Client: The target is a helix-turn-helix domain-containing protein from Mesorhizobium: MPDINATQRTRLLRLKDAIASLRGLNLDHLVSLLTIAADPGLSVNELAEKTNTPQASTSRYVAVLAGRYQTDAAEPPIALVTQEISADDPRRRALYLTPEGHQAIMAIINVDEPTSGTEGEAA

The starting antibody Fv, with heavy (HC) and light (LC) chains each numbered sequentially, is: VH: EVQLQQSGAEIVRSGASVKLSCAASGFTLNFQYIHWVKQRPEQGLEWIGWIMAANGKTAYAPKFQGKATMTADTSSNTAYLQLSRLTSEDTAVYFCNGRGRIAGLLSEDYWGQGTTLTVSS VL: DVLMTQTPLSLPVSLGDQASISCRSSQSLLHSDGYTYLEWYLQKPGQSPKLLIYKGSYLASGVPDRFSGSGSGTDFTLKISRVEAEDLGVYYCFQTLHLPITFGGGTKLEIK

Modelled complex:
Amino acid sequence: MPDINATQRTRLLRLKDAIASLRGLNLDHLVSLLTIAADPGLSVNELAEKTNTPQASTSRYVAVLAGRYQTDAAEPPIALVTQEISADDPRRRALYLTPEGHQAIMAIINVDEPTSGTEGEAA
Amino acid sequence: EVQLQQSGAEIVRSGASVKLSCAASGFTLNFQYIHWVKQRPEQGLEWIGWIMAANGKTAYAPKFQGKATMTADTSSNTAYLQLSRLTSEDTAVYFCNGRGRIAGLLSEDYWGQGTTLTVSS
Amino acid sequence: DVLMTQTPLSLPVSLGDQASISCRSSQSLLHSDGYTYLEWYLQKPGQSPKLLIYKGSYLASGVPDRFSGSGSGTDFTLKISRVEAEDLGVYYCFQTLHLPITFGGGTKLEIK
């Protein structure tokens, strides 16, 4: 079996760091996050269909991603998605990334680029 | 292999300002609350505040409003504490502490090694 | 501000003893989510603090099970069932429910 080359190793390590920054999320949360990122504006029902996941489970994953637990603590939970009333249909609740969710997704998909931590202040 | 590496000891004259740093490795700073904690000899620990680097939000203890300014630079993966108008009361060890707040129950808690600040007259 | 009062200030022990450290908060640390926002830290000489207990009673990763946290709303206890040499240092309670975040004054666990 061929070994991973130096370029692939660098990409794997950057991906590992991007994913490790999201410790606390399980795989179902990550799949939901990626799906929302790829298709902004999904309802929870549509997300459940795209992920082949029961609606009740999908609703719980969205609640975690939206930071809806432990909201009154001194360190508010970090929300990666938001659920908003659609401008096109006020009866529809649509899912979008927050700015933090966007940053997380960009770190995952841009593993070939220098991380944001490499642009530092003048040394 | 997660680390918070703090800048080295500082000796600074009364009335001046200083900027302390806390560099993260092994994780992105963006999804951590970075706390700053002051420890004077024989006086225990005091919470200065926290910053959330991804959105720039801060919370300060009232005692440190106007004294401390926290910033973060996501491109260098580094958090900073600036202390102004230094007096002898600011002589202390300053710790940074990173705390993860995704999913609520997972406890991630990392401390820098501390930076000793000495304010001379 | 939430006042965190620790007792005793100093706790001399012999190795192998049980130790018990108290922390009292001036406001409830029980959140409507059912969790208690009280943490315990150990600071050994010359070192940074290290998390022992979070959410009132949960052991942090790598912490031996001789440590336990208990309590309700405003009264909390850290117990060490059998003190070892590496347990010596200053223990702090830390509340993370109310701003500003506050620490207890510390309890020094030391050899008799």
């Amino acid at each position: 079996m061929p070994d991973i080359n130096a370029t692939q190793r660098t990409r794997l390590l950057r991906l590992k760091d991007a994913i490790a920054s999201l410790r606390g999320l399980n795989l179902d949360h990550l799949v939901s996050l990626l799906t929302i990122a790829a298709d902004p504006g999904l309802s929870v029902n549509e997300l459940a269909e795209k992920t082949n996941t029961p609606q009740a489970s999908t609703s719980r994953y969205v609640a975690v991603l939206a930071g809806r637990y432990q909201t009154d603590a001194a360190e508010p939970p970090i929300a990666l998605v938001t659920q908003e009333i659609s401008a096109d249909d006020p009866r529809r609740r649509a899912l979008y990334l927050t700015p933090e969710g966007h940053q997380a997704i960009m770190a995952i998909i841009n593993v070939d680029e220098p991380t944001s931590g490499t642009e530092g202040e003048a040394a | 292999e997660v680390q918070l590496q703090q800048s080295g000891a500082e000796i600074v004259r009364s009335g001046a300002s200083v900027k302390l740093s806390c560099a993260a490795s092994g994780f992105t700073l963006n999804f951590q609350y970075i706390h700053w904690v002051k420890q004077r000899p024989e006086q225990g620990l005091e919470w200065i505040g926290w910053i959330m680097a991804a959105n720039g939000k801060t919370a300060y203890a009232p005692k440190f409003q106007g004294k401390a300014t926290m910033t973060a630079d996501t491109s260098s993966n580094t958090a900073y504490l600036q202390l102004s108008r230094l007096t002898s009361e600011d002589t202390a060890v300053y710790f940074c502490n990173g705390r993860g707040r995704i999913a609520g129950l997972l406890s991630e808690d990392y401390w820098g090694q501390g930076t000793t600040l000495t304010v001379s007259s | 501000d939430v006042l965190m009062t620790q007792t005793p200030l100093s706790l001399p022990v012999s190795l192998g003893d049980q130790a018990s450290i108290s922390c009292r908060s001036s406001q409830s640390l029980l959140h409507s989510d059912g969790y208690t926002y009280l943490e315990w830290y150990l600071q050994k000489p010359g070192q940074s603090p290290k998390l022992l207990i979070y959410k009132g009673s949960y052991l942090a990763s790598g912490v031996p099970d001789r440590f336990s946290g208990s309590g309700s709303g405003t009264d909390f206890t850290l117990k060490i069932s059998r003190v070892e040499a590496e347990d010596l240092g200053v223990y702090y309670c830390f509340q993370t429910l109310h701003l500003p975040i506050t620490f207890g004054g510390g309890t020094k666990l030391e050899i008799k």

Consultant: All structures and binding outcomes here are computer predictions, not measurements.

Client: What do HC A54V and R101N do? A54 grazes target E100 and Q103, while R101 hydrogen-bonds to target Q70 and E75.

Consultant: Predicted binding is stronger, making this variant the reference. V54 packs against E100 and Q103, and N101 keeps the bond to E75's backbone. Valine's extra bulk may help, though neither mutation is tested alone.

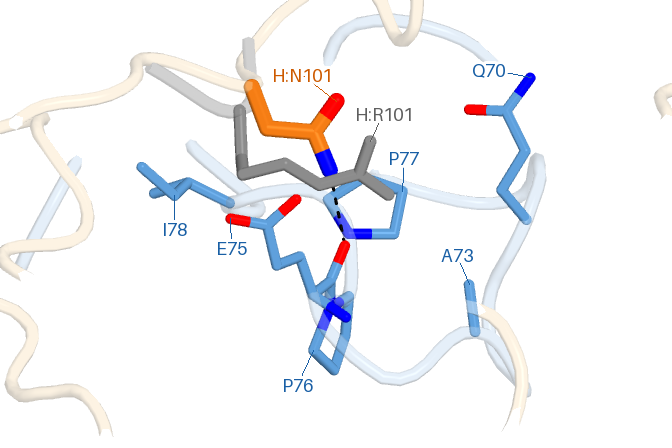
HC R101N near target Q70 and E75, with the old side chain gray, the new orange and target residues blue. These views use one predicted model apiece and draw its polar contacts as dashes; some don't hold up in repeat predictions, and the text doesn't count them.

Client: And HC M52T with N101Y? M52 rests on target I78, and N101 bonds to target E75.

Consultant: That scores below the reference. T52 hardly reaches I78, Y101 bonds to target D72, and the pose shifts, costing LC L97 its contacts. Threonine may be too short here.

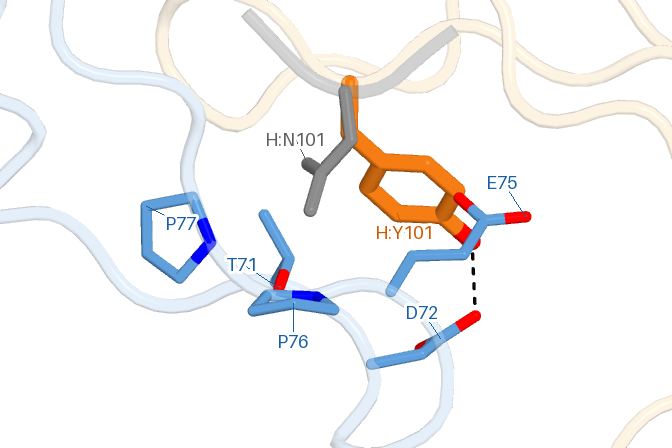
HC N101Y near target D72 and E75.

Client: What about HC G104V and LC I101L? G104 skims target Q70, and I101 packs against target A74.

Consultant: The pair is predicted to be harmful. V104 adds no real contact, L101 only brushes A74, and LC T96 loses its backbone bond to A74. A looser grip on that loop may be responsible.

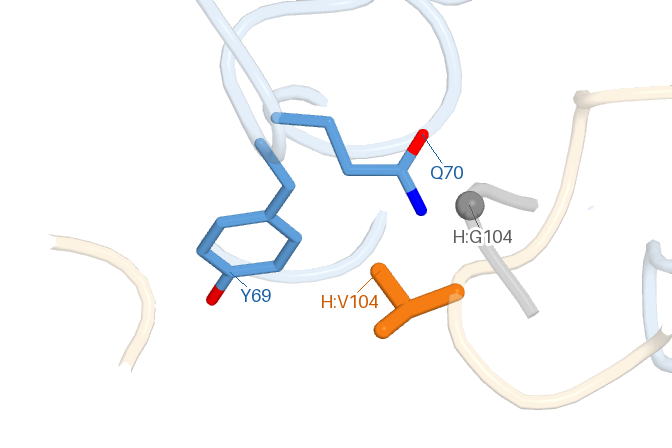
HC G104V beside target Y69 and Q70.

Client: Next are HC R99H and LC T96Y. R99 forms a salt bridge with target E75, and T96 a backbone bond with target A74.

Consultant: These are predicted to be harmless, but the reference stays. H99 hydrogen-bonds to E75, apparently an adequate substitute, and Y96 keeps the backbone bond, which needs no particular side chain.

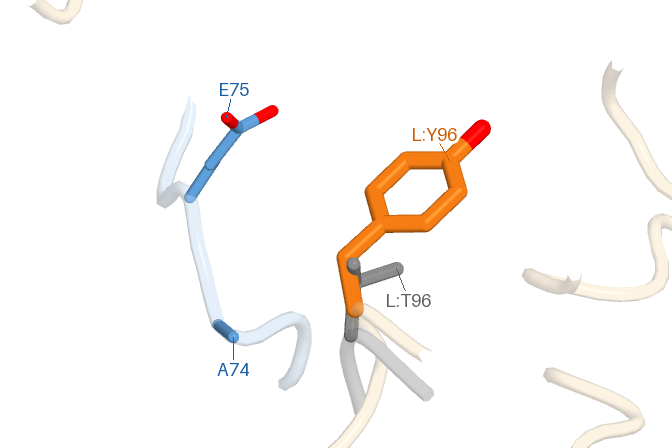
LC T96Y beside target A74 and E75.

Client: How about HC F31V and G100L with LC I101L? F31 covers target S21, L22, I78, E100 and A104, G100 has no steady contact, and I101 meets target A74.

Consultant: This scores above the reference and replaces it. V31 retains I78 and E100, L100 grazes target R23, and LC L101 packs against target A73 and A74. The pose shifts, breaking HC R99's salt bridge but bringing HC F27, T28 and N30 onto the target helix at A20, D17 and S21. Removing the ring may allow that approach, though the three mutations share the credit.

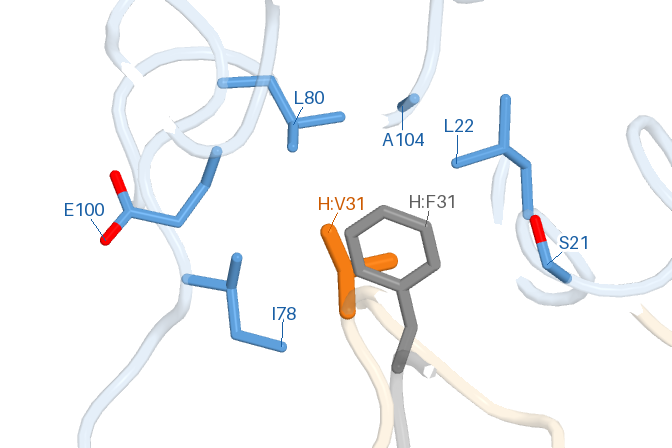
HC F31V near target S21, L22, I78 and E100.

Client: What happens with HC Y33D and N101T? Y33 lies across target E75, P76 and I78, bonding to P76's backbone. N101 now just brushes target R23 and G24.

Consultant: Predicted binding is much weaker, with no reliable pose. Aspartate probably sacrifices the ring's packing while putting negative charge near E75.

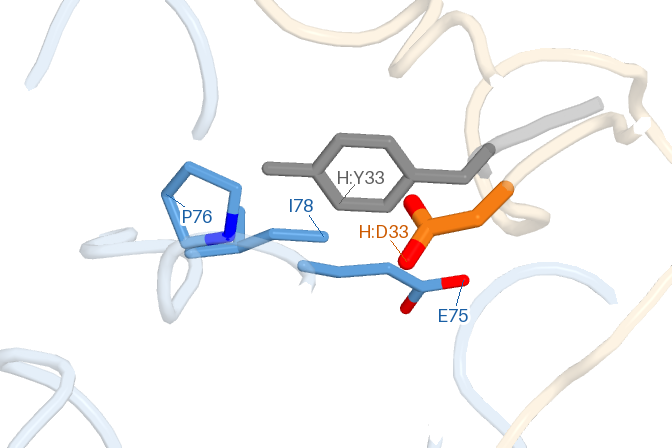
HC Y33D, laid onto the earlier design's pose, near target E75, P76 and I78.

Client: Then HC G26S and L106F with LC L97F? G26 skims target K16, D17 and A20, L106 has no steady partner, and L97 grazes target A74.

Consultant: The variant scores far below the reference. S26 and F106 make only glancing contact, and F97 gains a backbone bond to A74. HC Q32 loses its packing on target S21 and HC I102 its bond to target R23, but the contacts don't reveal which mutation is responsible.

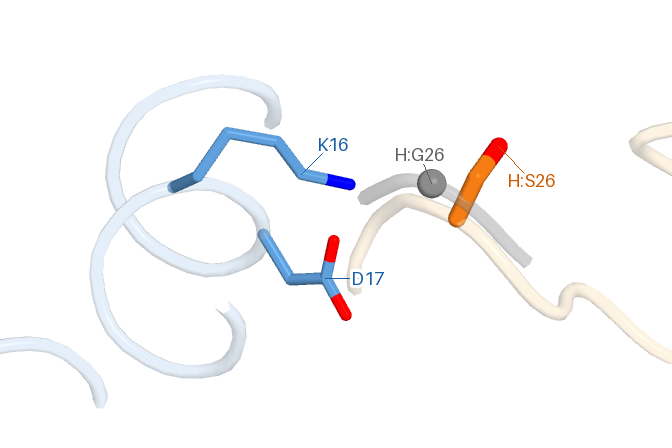
HC G26S near target K16 and D17.

Client: And HC G26P with R99H? G26 sits lightly against that same helix, and R99 now only skims target D72.

Consultant: They are predicted to be very harmful, and no dependable pose emerges. Proline may distort CDR-H1, although histidine was tolerated only before the pose shifted.

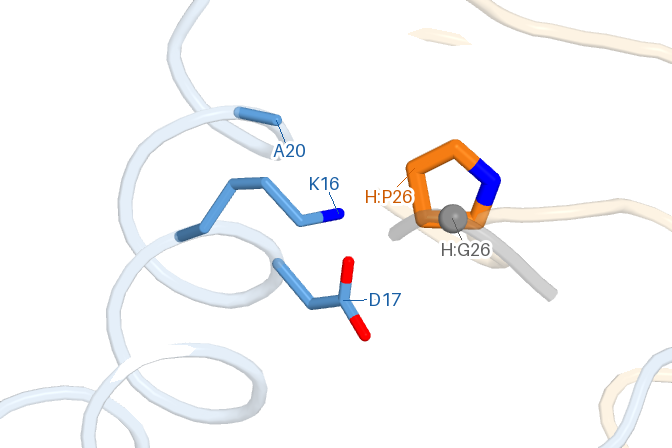
HC G26P near target K16, D17 and A20.

Client: What of HC I102M and LC Y37R? I102 packs against target L22, L25, I78 and L80, with backbone bonds to R23 and Y69. Y37 rests on target D72.

Consultant: Predicted binding is stronger, so both enter the reference. M102 keeps L22, I78, L80 and the R23 bond. R37 adds a bond to target T71's backbone, and HC E108 gains a salt bridge with R23. Arginine plausibly suits the acidic neighborhood of D72.

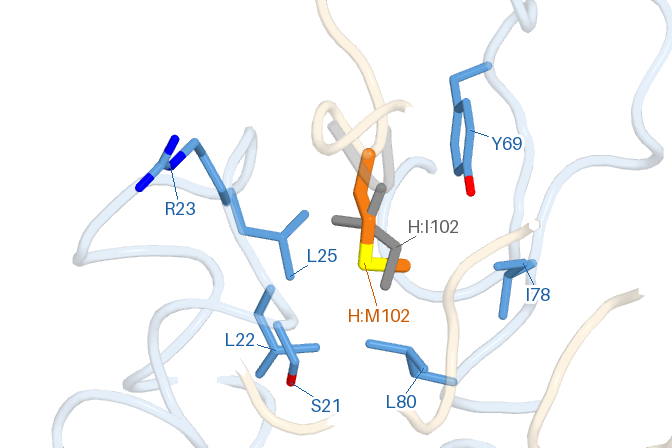
HC I102M among target L22, L25, I78 and L80.

Client: How do HC Y33G and M52E fare? Both original residues pack against target I78, and Y33 also holds E75 and P76.

Consultant: They score far below the reference, without a credible pose. Glycine removes the ring and glutamate brings charge to a hydrophobic spot, so either could be costly.

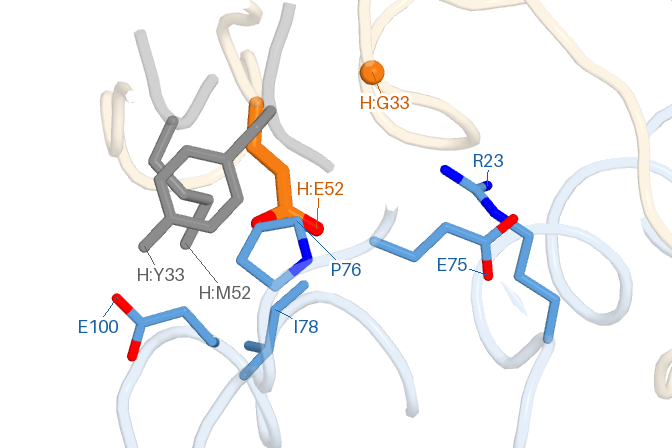
HC Y33G and M52E near target E75, P76 and I78.

Client: And HC G26Y with M52Y? G26 lightly touches target K16, D17 and A20, and M52 leans on target I78.

Consultant: Predicted binding is far weaker, with no trustworthy pose. Tyrosine may be too bulky at either site.

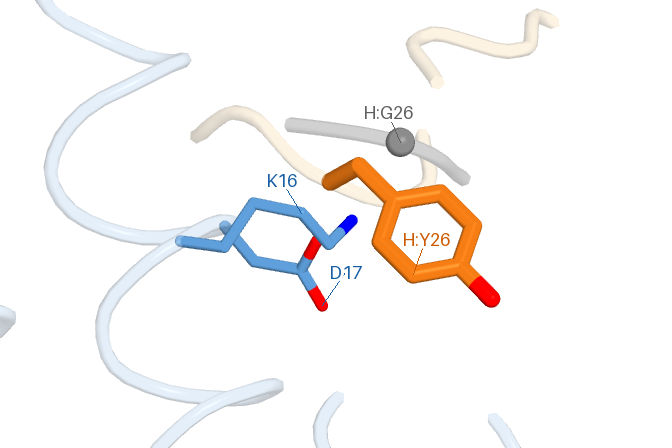
HC G26Y near target K16 and D17.

Client: What about HC R99L, N101Q and Y110F? R99 packs against target A73, N101 brushes target R23 and G24, and Y110 hydrogen-bonds to R23.

Consultant: Together they are predicted to be very harmful. L99 and F110 have no steady contact, and Q101 only grazes R23 and target Q70. Phenylalanine lacks the hydroxyl that held R23, which may explain part of the drop.

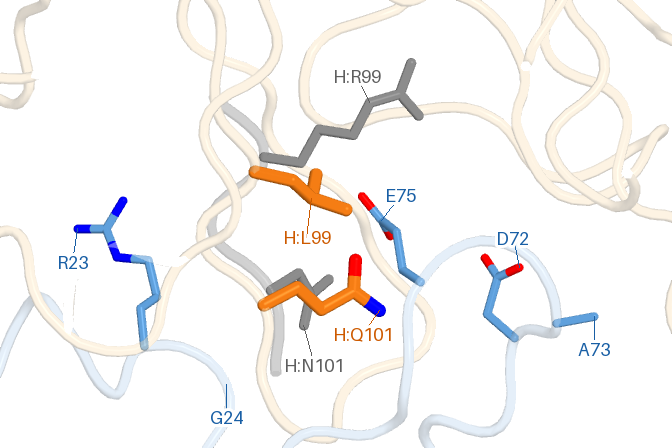
HC N101Q and R99L near target R23, G24, D72 and A73.

Client: Suppose we take HC N30T and LC R37Y? N30 bonds to target S21, while R37 bonds to target T71 and packs against D72.

Consultant: That scores level with the reference, which stays. T30 preserves the S21 bond, and Y37 still covers D72 without bonding to T71. Arginine therefore looks dispensable here.

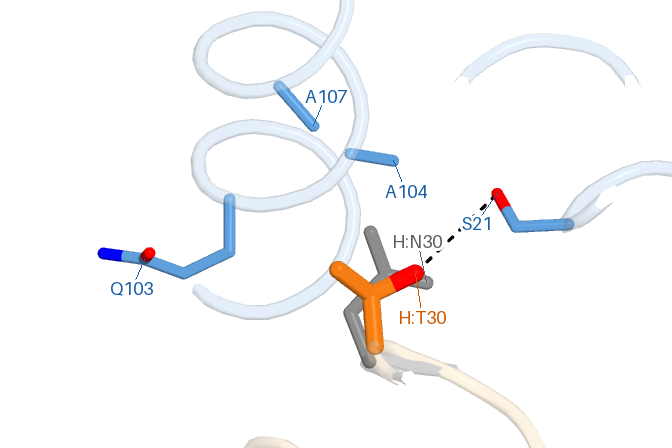
HC N30T near target S21.

Client: And HC M52L with M102I? M52 contacts target I78, while M102 contacts target L22, I78 and L80 and bonds to R23's backbone.

Consultant: The pair is predicted to be helpful and is carried forward. L52 holds I78, and I102 packs against L22 and target L25, keeping the R23 bond. Leucine may fit more snugly, but the contacts don't clearly explain the gain.

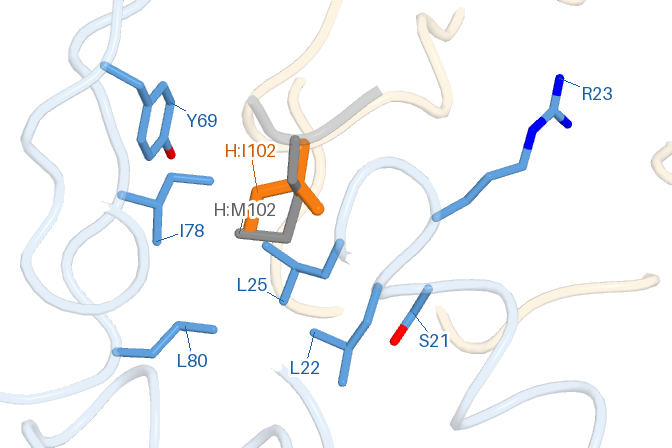
HC M102I among target L22, L25, I78 and L80.

Client: What do HC G26D and I102F do? G26 skims target K16, D17 and A20, and I102 rests on target L22 and L25.

Consultant: Predicted binding is about the same, so neither is kept. D26 forms a salt bridge with K16 but sits near the like-charged D17, perhaps cancelling the benefit. F102 additionally reaches target I78 and L80, suggesting room for varied hydrophobic shapes.

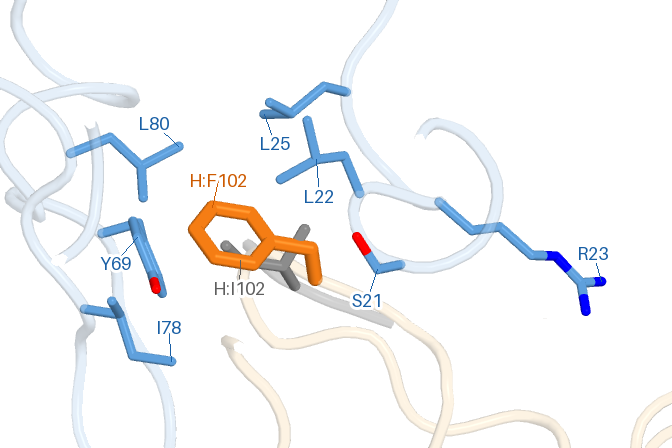
HC I102F among target L22, L25, I78 and L80.

Client: How about HC V31E and LC L99R? V31 packs against target I78 and E100, and L99 against target A74.

Consultant: The variant scores far below the reference and has no reliable pose. Both mutations put charge into nonpolar contacts, and E31 may also repel E100.

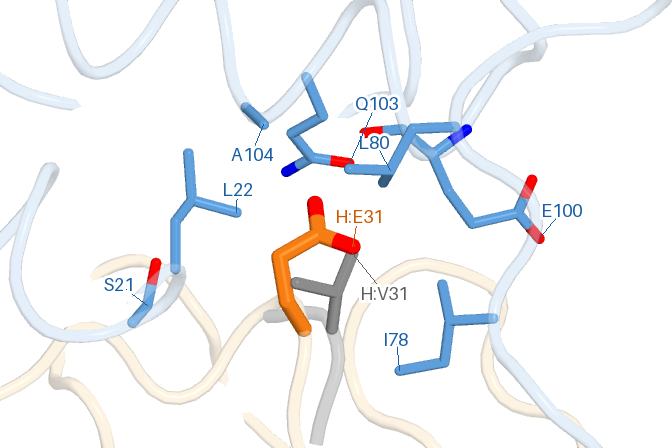
HC V31E near target I78 and E100.

Client: Which design comes out best overall?

Consultant: The one carrying HC F31V, M52L, A54V, G100L and R101N with LC Y37R and I101L. It scores far above the start, with a confidently predicted interface: VH: EVQLQQSGAEIVRSGASVKLSCAASGFTLNVQYIHWVKQRPEQGLEWIGWILAVNGKTAYAPKFQGKATMTADTSSNTAYLQLSRLTSEDTAVYFCNGRLNIAGLLSEDYWGQGTTLTVSS VL: DVLMTQTPLSLPVSLGDQASISCRSSQSLLHSDGYTRLEWYLQKPGQSPKLLIYKGSYLASGVPDRFSGSGSGTDFTLKISRVEAEDLGVYYCFQTLHLPLTFGGGTKLEIK

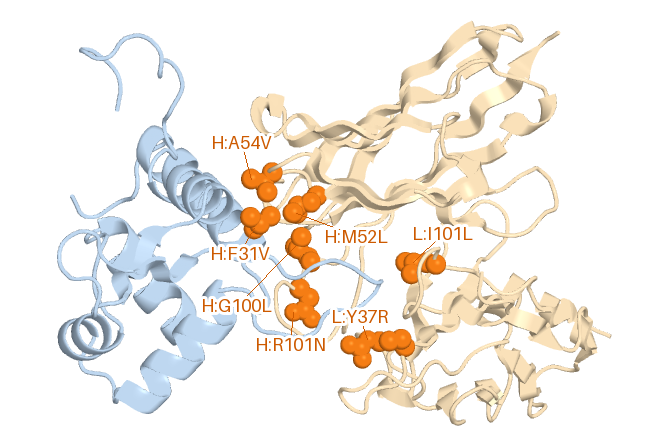
The final complex, with the target pale blue, the binder pale orange and side chains changed from the start as orange spheres.

Client: So what does this target want from a binder?

Consultant: The predictions favor hydrophobic cover for target L22, L25 and I78: valine at HC 31, leucine at HC 52, and isoleucine, methionine or phenylalanine at HC 102. HC V54 extends the packing to target E100 and Q103.

Along the target loop from A73 to P76, they favor aromatic HC Y33 and W50, nonpolar LC L99 and L101, and backbone bonds from LC 96. Polar partners complete the interface: HC T28, N30 and Q32 on the target helix from D17 to S21, HC E108 and Y110 at target R23, and arginine or tyrosine at LC 37 against target D72.

They disfavor losing the HC Y33 ring, acidic residues at HC 31, 33 or 52, arginine at LC 99, and proline or tyrosine at HC 26. Every variant combines mutations, so these single-position preferences remain inferences.